The starting design was an 87-residue minibinder set against an OmpA family protein from Thioalbus denitrificans.

Target sequence: MPRDRLPPLHTVLFDFAEDQPSGAQLRALQRVAGDLEPGRCLVITGYTDDIGPRAYNDALAFRRAKDVADHLVEAGNDGRLFRVEGWGCQDYLASNEHREGRALNRRVEIRYAGPGPEGERQG

Starting design: MPRERRLRLVPLSPEEVRRASPNLEASYRLIDEETGEEYYARILSREGDYYRVEFSLPDGPFIYQLNVVIRDGRAELNADIAELLSR

The binder's fifth strand lay along a target strand, with Ile63 and Gln65 making backbone hydrogen bonds to the target's Val84 and Gly86. Beside this pairing, binder Tyr64, Leu66, Ile81, Leu84 and Leu85 gathered around Phe62 on a target helix. Both chains have a phenylalanine at position 62, and the binder's sat in a loop. All structures and binding effects described here were computed, and none was measured.

The first design combined Tyr64→Arg and Leu85→Asn. Tyr64 had rested against the target's Phe62, Lys66 and Val84, and Leu85 against the same phenylalanine. The pair ranked far lower than the parent, the best design up to that point, and could not be placed reliably on the target. Putting two polar side chains against a largely nonpolar patch was probably costly, though their shares could not be separated.

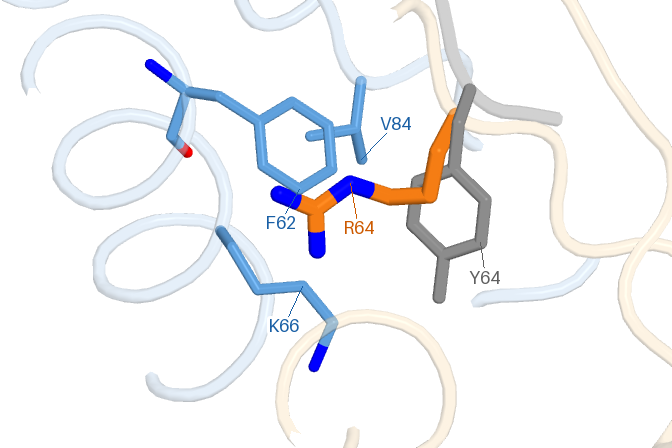
Tyr64→Arg, laid onto the parent's pose near target Phe62, Lys66 and Val84, with the old side chain gray, the new one orange and the target's residues blue. Only one of the repeated predictions is pictured each time, with dashes for its possible hydrogen bonds; a bond that most other predictions lack is treated as absent in the text.

Gln65→Ser shortened a strand residue that touched the target's Arg83, Glu85 and Trp87. The replacement was predicted to be neutral and was not kept. Serine lost the Arg83 contact but retained the other two, along with the backbone hydrogen bonds to Val84 and Gly86. Strand pairing uses main-chain atoms, which may explain why the long side chain was dispensable.

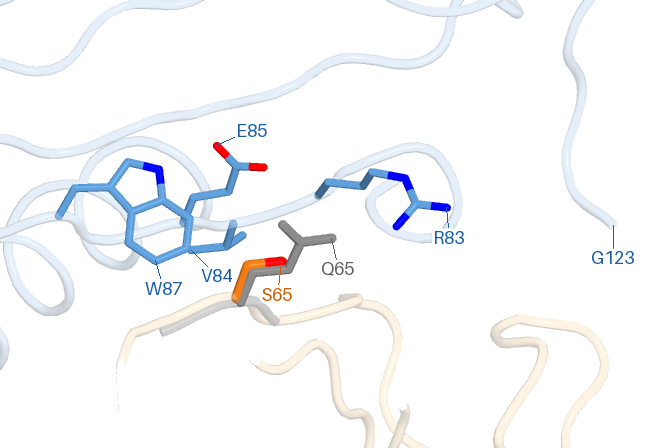
Gln65→Ser with target Arg83, Val84, Glu85 and Trp87.

Tyr64→Arg was next paired with Arg87→Tyr. The binder's Arg87 had formed a salt bridge with target Asp70 while lying close to the like charge of Lys66. This design scored far below the parent and had no dependable pose. Suspicion fell on the replacement shared with the first design, since arginine at 64 would trade a ring for a positive charge beside target Lys66, but the loss of the salt bridge could also have mattered.

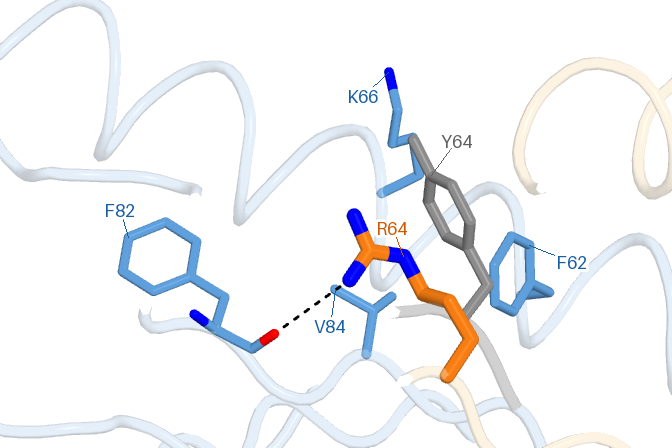
Tyr64→Arg with target Phe62, Lys66, Phe82 and Val84.

Ile81→Leu altered a residue in the binder's second helix that packed against target Ala59 and Phe62. The result was expected to be a weaker binder, and its position on the target was uncertain. Leucine matches isoleucine in size but branches one carbon farther from the backbone, so the site appeared to be sensitive to shape.

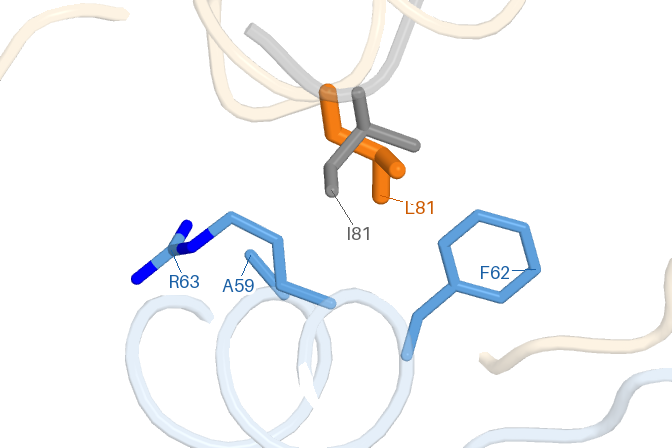
Ile81→Leu with target Ala59, Phe62 and Arg63.

Glu54→Ser removed a charge from the binder's fourth strand, where the glutamate had no lasting contact with the target. The design ranked level with the parent, which was retained. Serine made no steady contact either. Elsewhere, binder Pro61 exchanged packing on target Arg80 for a backbone hydrogen bond, and Ile63 gained one to Phe82, without evident net benefit.

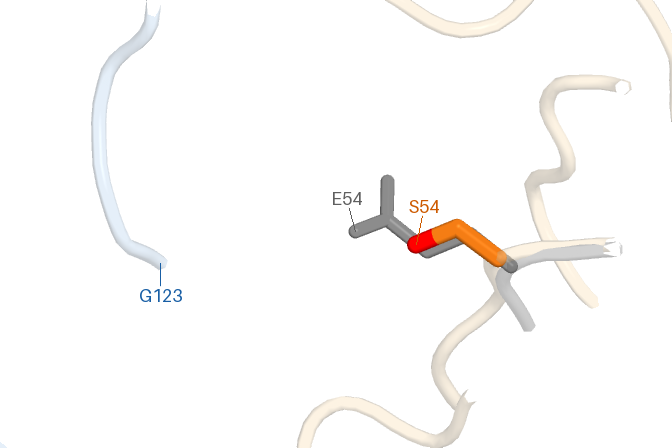
Glu54→Ser with target Gly123.

Tyr64→Leu and Ile81→Leu together changed two of the side chains resting on target Phe62. The combination was predicted to be deleterious, and no trustworthy pose emerged. Leucine at 81 had already lowered the ranking by itself, so little could be learned about leucine at 64.

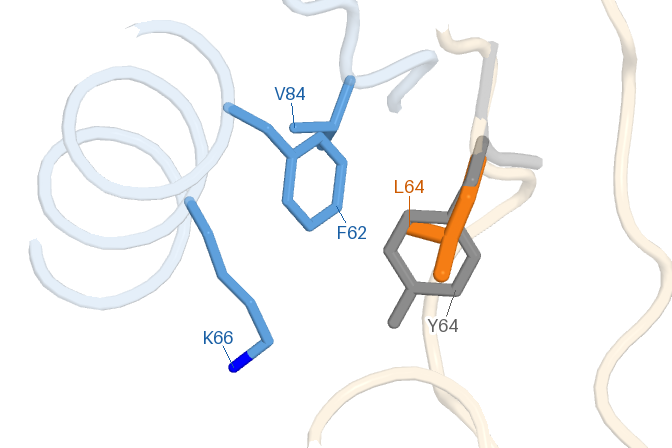
Tyr64→Leu with target Phe62, Lys66 and Val84.

Another design joined Arg52→Gln to Leu85→Phe. The arginine had lain against target Trp87 and hydrogen-bonded to Gln90, while the leucine touched target Phe62. These replacements were expected to reduce affinity, and the binder's placement was left unresolved. Glutamine lacks the reach and charge that suit arginine to a tryptophan ring, and a phenylalanine might have crowded the helix contact. Either could have been responsible.

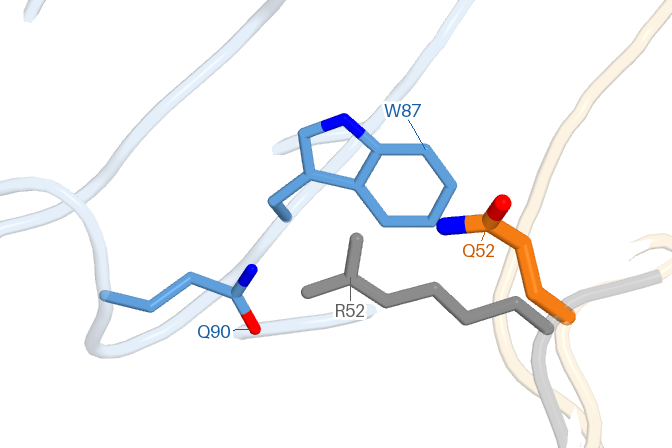
Arg52→Gln with target Trp87 and Gln90.

Glu54→Thr, Asn67→His and Arg87→Asn were then made together. Binder Glu54 had no steady partner, Asn67 hydrogen-bonded to target Asp58 and touched Trp87, and Arg87 paired with target Asp70. The design ranked lower than the parent and gave no reliable pose. Since position 54 had tolerated serine, disturbance of the two aspartate contacts seemed the likelier cause.

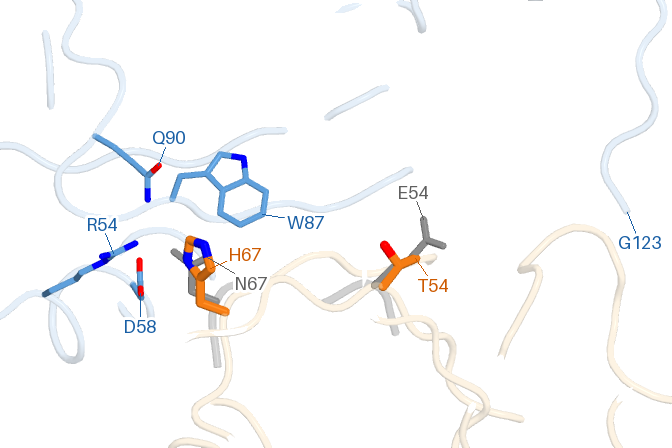
Asn67→His and Glu54→Thr with target Arg54, Asp58, Trp87, Gln90 and Gly123.

Ile63→Val trimmed one carbon from a residue that packed on target Arg83 and paired through its backbone with Val84. The predicted effect was neutral, and the parent stayed. Valine gave up the Arg83 contact, kept the bond to Val84 and added a backbone bond to Phe82. Both isoleucine and valine branch at the beta carbon and favor strands, which probably made them interchangeable here.

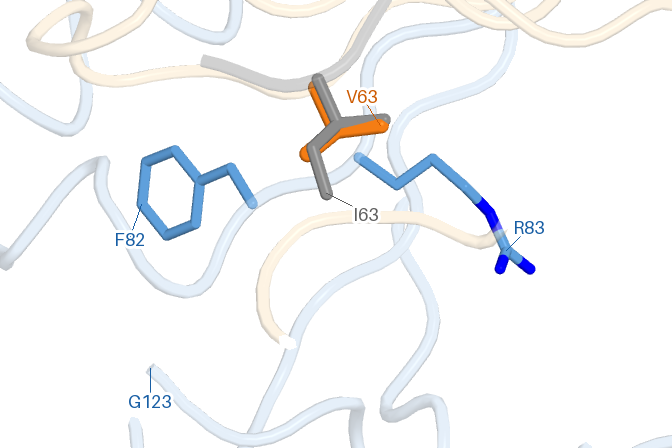
Ile63→Val with target Phe82, Arg83 and Gly123.

Tyr64→Phe and Gln65→Leu changed neighbors on the pairing strand, one facing the target's Phe62, Lys66 and Val84, the other its Arg83, Glu85 and Trp87. The outcome was expected to be a much weaker binder, with no convincing pose. The tyrosine hydroxyl may have mattered, or leucine may have suited the charged surroundings of position 65 poorly. This design could not distinguish the two.

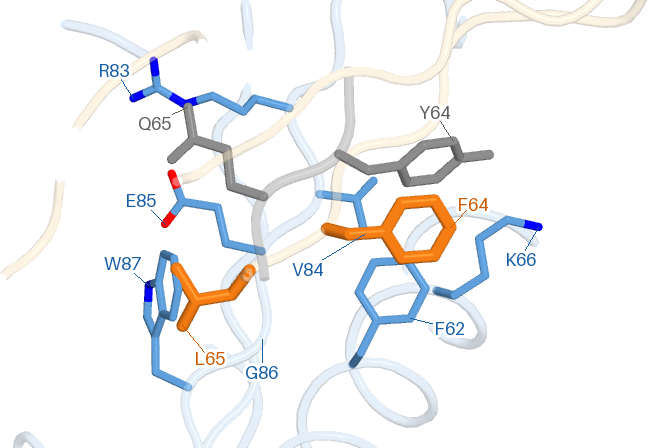
Gln65→Leu and Tyr64→Phe, laid onto the parent's pose, with target Phe62, Lys66, Arg83, Val84, Glu85 and Trp87.

Ile63→Val returned alongside Glu47→Trp and Leu84→Lys. Binder Glu47 had made a salt bridge with target Arg54, Ile63 had touched Arg83, and Leu84 had packed against target Phe62 and Arg63. The trio scored far below the parent and could not be positioned with confidence. Valine at 63 had been neutral alone, which pointed to the other two: one removed an ion pair, and the other would bring a positive charge to a helix face already carrying Arg63 and Lys66.

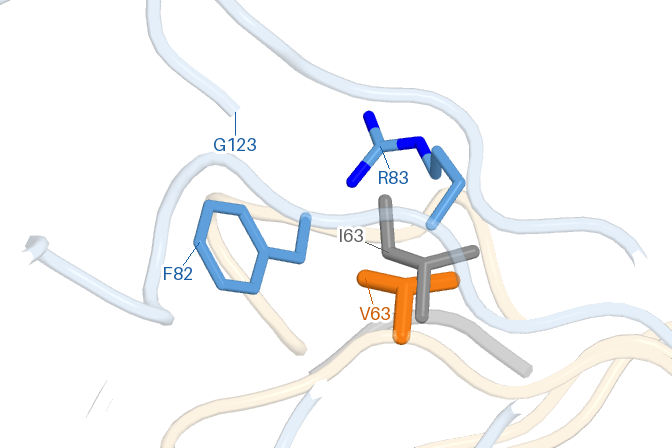
Ile63→Val with target Phe82, Arg83 and Gly123.

Ile81→Val shortened the helix residue lying against target Ala59 and Phe62. It was expected to enhance affinity greatly, and this design became the parent. Valine kept both contacts, while binder Leu84 now reached target Lys66 and Ile63 gained a backbone hydrogen bond to Phe82. Those additions had also appeared in the neutral Gln65→Ser design, so they did not explain the gain by themselves. Taken with the leucine result, the likely lesson was that this spot had little room, and a smaller branched side chain let the helix settle better.

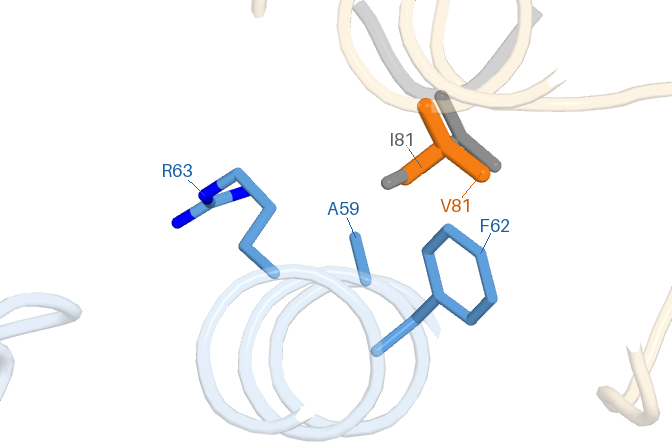
Ile81→Val with target Ala59, Phe62 and Arg63.

On this parent, Phe62→His was combined with Asn78→Asp. The binder's Phe62 now lay among target Lys66, Ala69, Val73, Gly79, Phe82 and Val84, and its Asn78 touched Ala59. The design ranked lower. Histidine retained only the Phe82 contact, and aspartate still touched Ala59 without finding a charged partner. Nonpolar packing had apparently been surrendered with nothing to make up for it.

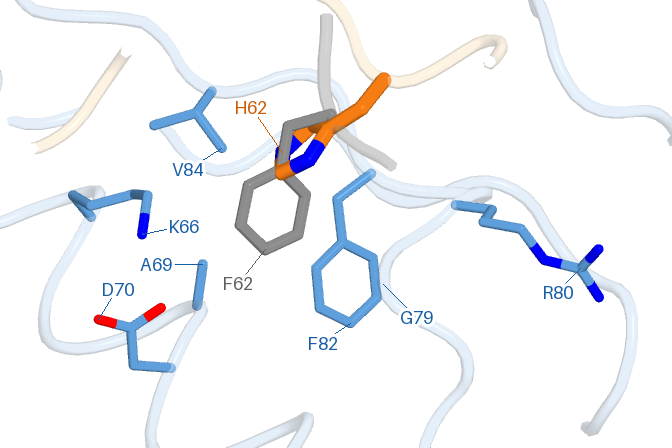
Phe62→His with target Lys66, Ala69, Gly79, Phe82 and Val84.

Ile63→Tyr put an aromatic ring on the strand residue that packed on target Arg83 and was backbone-bonded to Phe82 and Val84. This replacement was predicted to be deleterious. Tyrosine touched Arg83 and also reached Arg121, but the backbone bond to Phe82 disappeared. Unlike the compact valine, the ring may have disturbed the end of the strand pairing by more than its extra contact was worth.

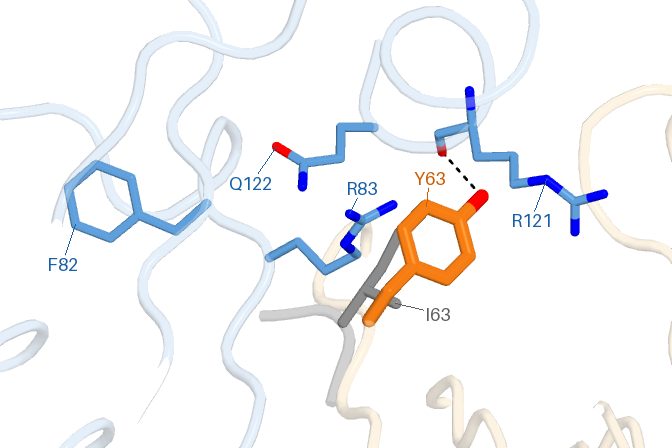
Ile63→Tyr with target Phe82, Arg83, Arg121 and Gln122.

Tyr50→Arg, Leu57→Lys and Phe62→His came next. Binder Tyr50 had packed on target Arg54, Leu57 had no steady target contact, and Phe62 had the broad set of contacts just described. The design scored above the parent and took its place. Arg50 still lay against target Arg54, despite their like charges, and formed a salt bridge with Asp58. His62 packed on target Leu81 and Phe82 and hydrogen-bonded to the latter's backbone, while Lys57 stayed clear of the target. Nearby, binder Arg52 switched its hydrogen bond from Gln90 to the backbone of Gly86. The new polar bonds plausibly compensated for the lost phenylalanine packing, though no single replacement could be credited.

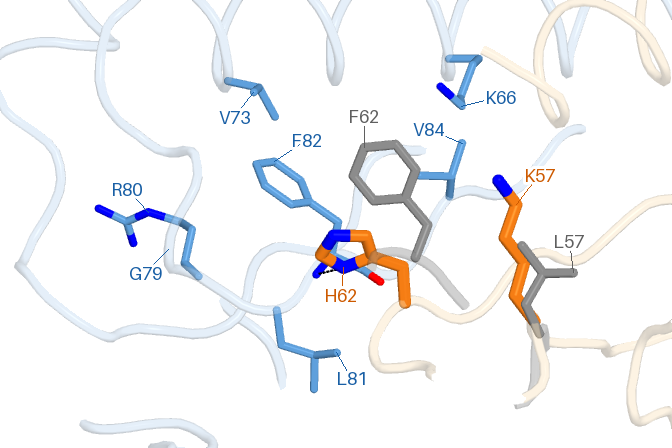
Phe62→His and Leu57→Lys with target Lys66, Val73, Leu81, Phe82 and Val84.

Glu25→Pro and Asn78→Asp were then introduced. The glutamate sat in a binder loop with no steady target contact, and the asparagine touched target Ala59. The pair was predicted to be beneficial, and both were carried forward. Asp78 kept the Ala59 contact and this time formed a salt bridge with target Arg63. That bridge offered a likely reason, although proline, which made no steady contact, might have helped by stiffening its loop. Aspartate at 78, like histidine at 62, had now appeared in both a loss and a gain, so its value seemed to depend on context.

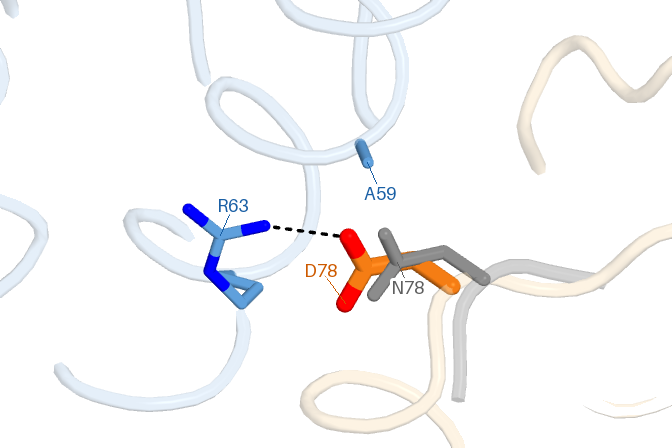
Asn78→Asp with target Ala59 and Arg63.

Gln65→Leu was tested with Leu84→Ala. In this parent, Gln65 touched target Glu85 and paired with Val84 and Gly86, while Leu84 packed on target Arg63 and Lys66. A much weaker binder was expected from this combination. Leu65 still touched Glu85 but lost the backbone bond to Gly86, and Ala84 kept only a hydrogen bond from its backbone to Lys66. Binder residues 50, 62 and 63 also lost packing contacts, suggesting that weakening the strand and helix together had loosened the wider interface.

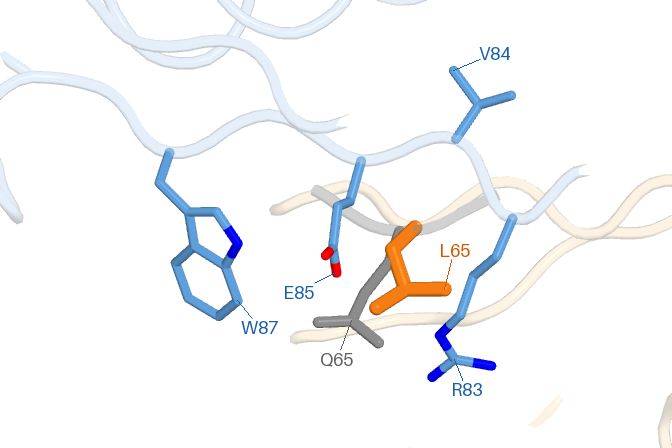
Gln65→Leu with target Arg83, Val84, Glu85 and Trp87.

Pro25→Leu, Pro61→Phe and Gln65→Asn changed two loop prolines and the pairing strand. Binder Pro25 had no steady target contact, Pro61 rested on target Leu81, and Gln65 lay against Glu85. The design ranked far lower than the parent, and its pose could not be established. Removing prolines may have relaxed the loops, and asparagine is a poor strand former, but the cause remained unassigned.

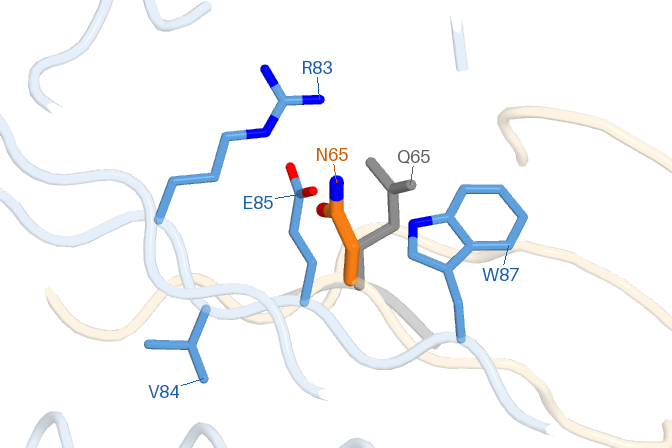
Gln65→Asn, laid onto the parent's pose, with target Arg83, Val84, Glu85 and Trp87.

The best design overall carried Glu25→Pro, Tyr50→Arg, Leu57→Lys, Phe62→His, Asn78→Asp and Ile81→Val. It ranked far higher than the starting design, and its interface was predicted with confidence.

Final design: MPRERRLRLVPLSPEEVRRASPNLPASYRLIDEETGEEYYARILSREGDRYRVEFSKPDGPHIYQLNVVIRDGRAELDADVAELLSR

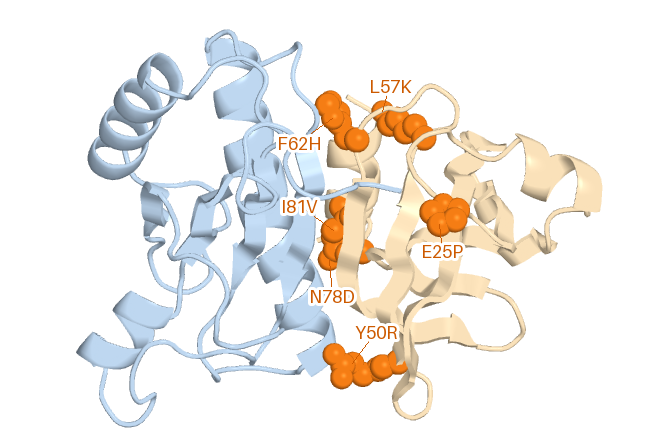
The whole final complex, with the target pale blue, the binder pale orange and the side chains that differ from the start shown as orange spheres.

For this target, the predictions favored a binder strand paired with the backbone of Phe82, Val84 and Gly86. Binder position 63 suited isoleucine or valine better than tyrosine. Position 65 accepted glutamine or serine, whereas leucine and asparagine appeared only in combinations that ranked far lower.

The predictions also favored nonpolar cover for the target's Phe62, supplied by binder Tyr64, Leu66, Val81 and Leu85, with Leu84 alongside on Arg63 and Lys66. The clearest preference was at 81, where valine ranked well above isoleucine and leucine below it. Every design that replaced Tyr64, Leu84 or Leu85 lost ground, although none of these was changed alone.

Around that core, the favored design met the target's charges with opposite ones: binder Glu47 with Arg54, Arg50 with Asp58, Glu54 with Arg83 and Asp78 with Arg63. Binder Arg52 lay against Trp87, while Asn67 hydrogen-bonded to Asp58 and His62 to the backbone of Phe82. The changes to avoid, on these predictions, were a bulky ring at 63, anything roomier than valine at 81, and polar or charged replacements among the binder side chains covering the target's Phe62.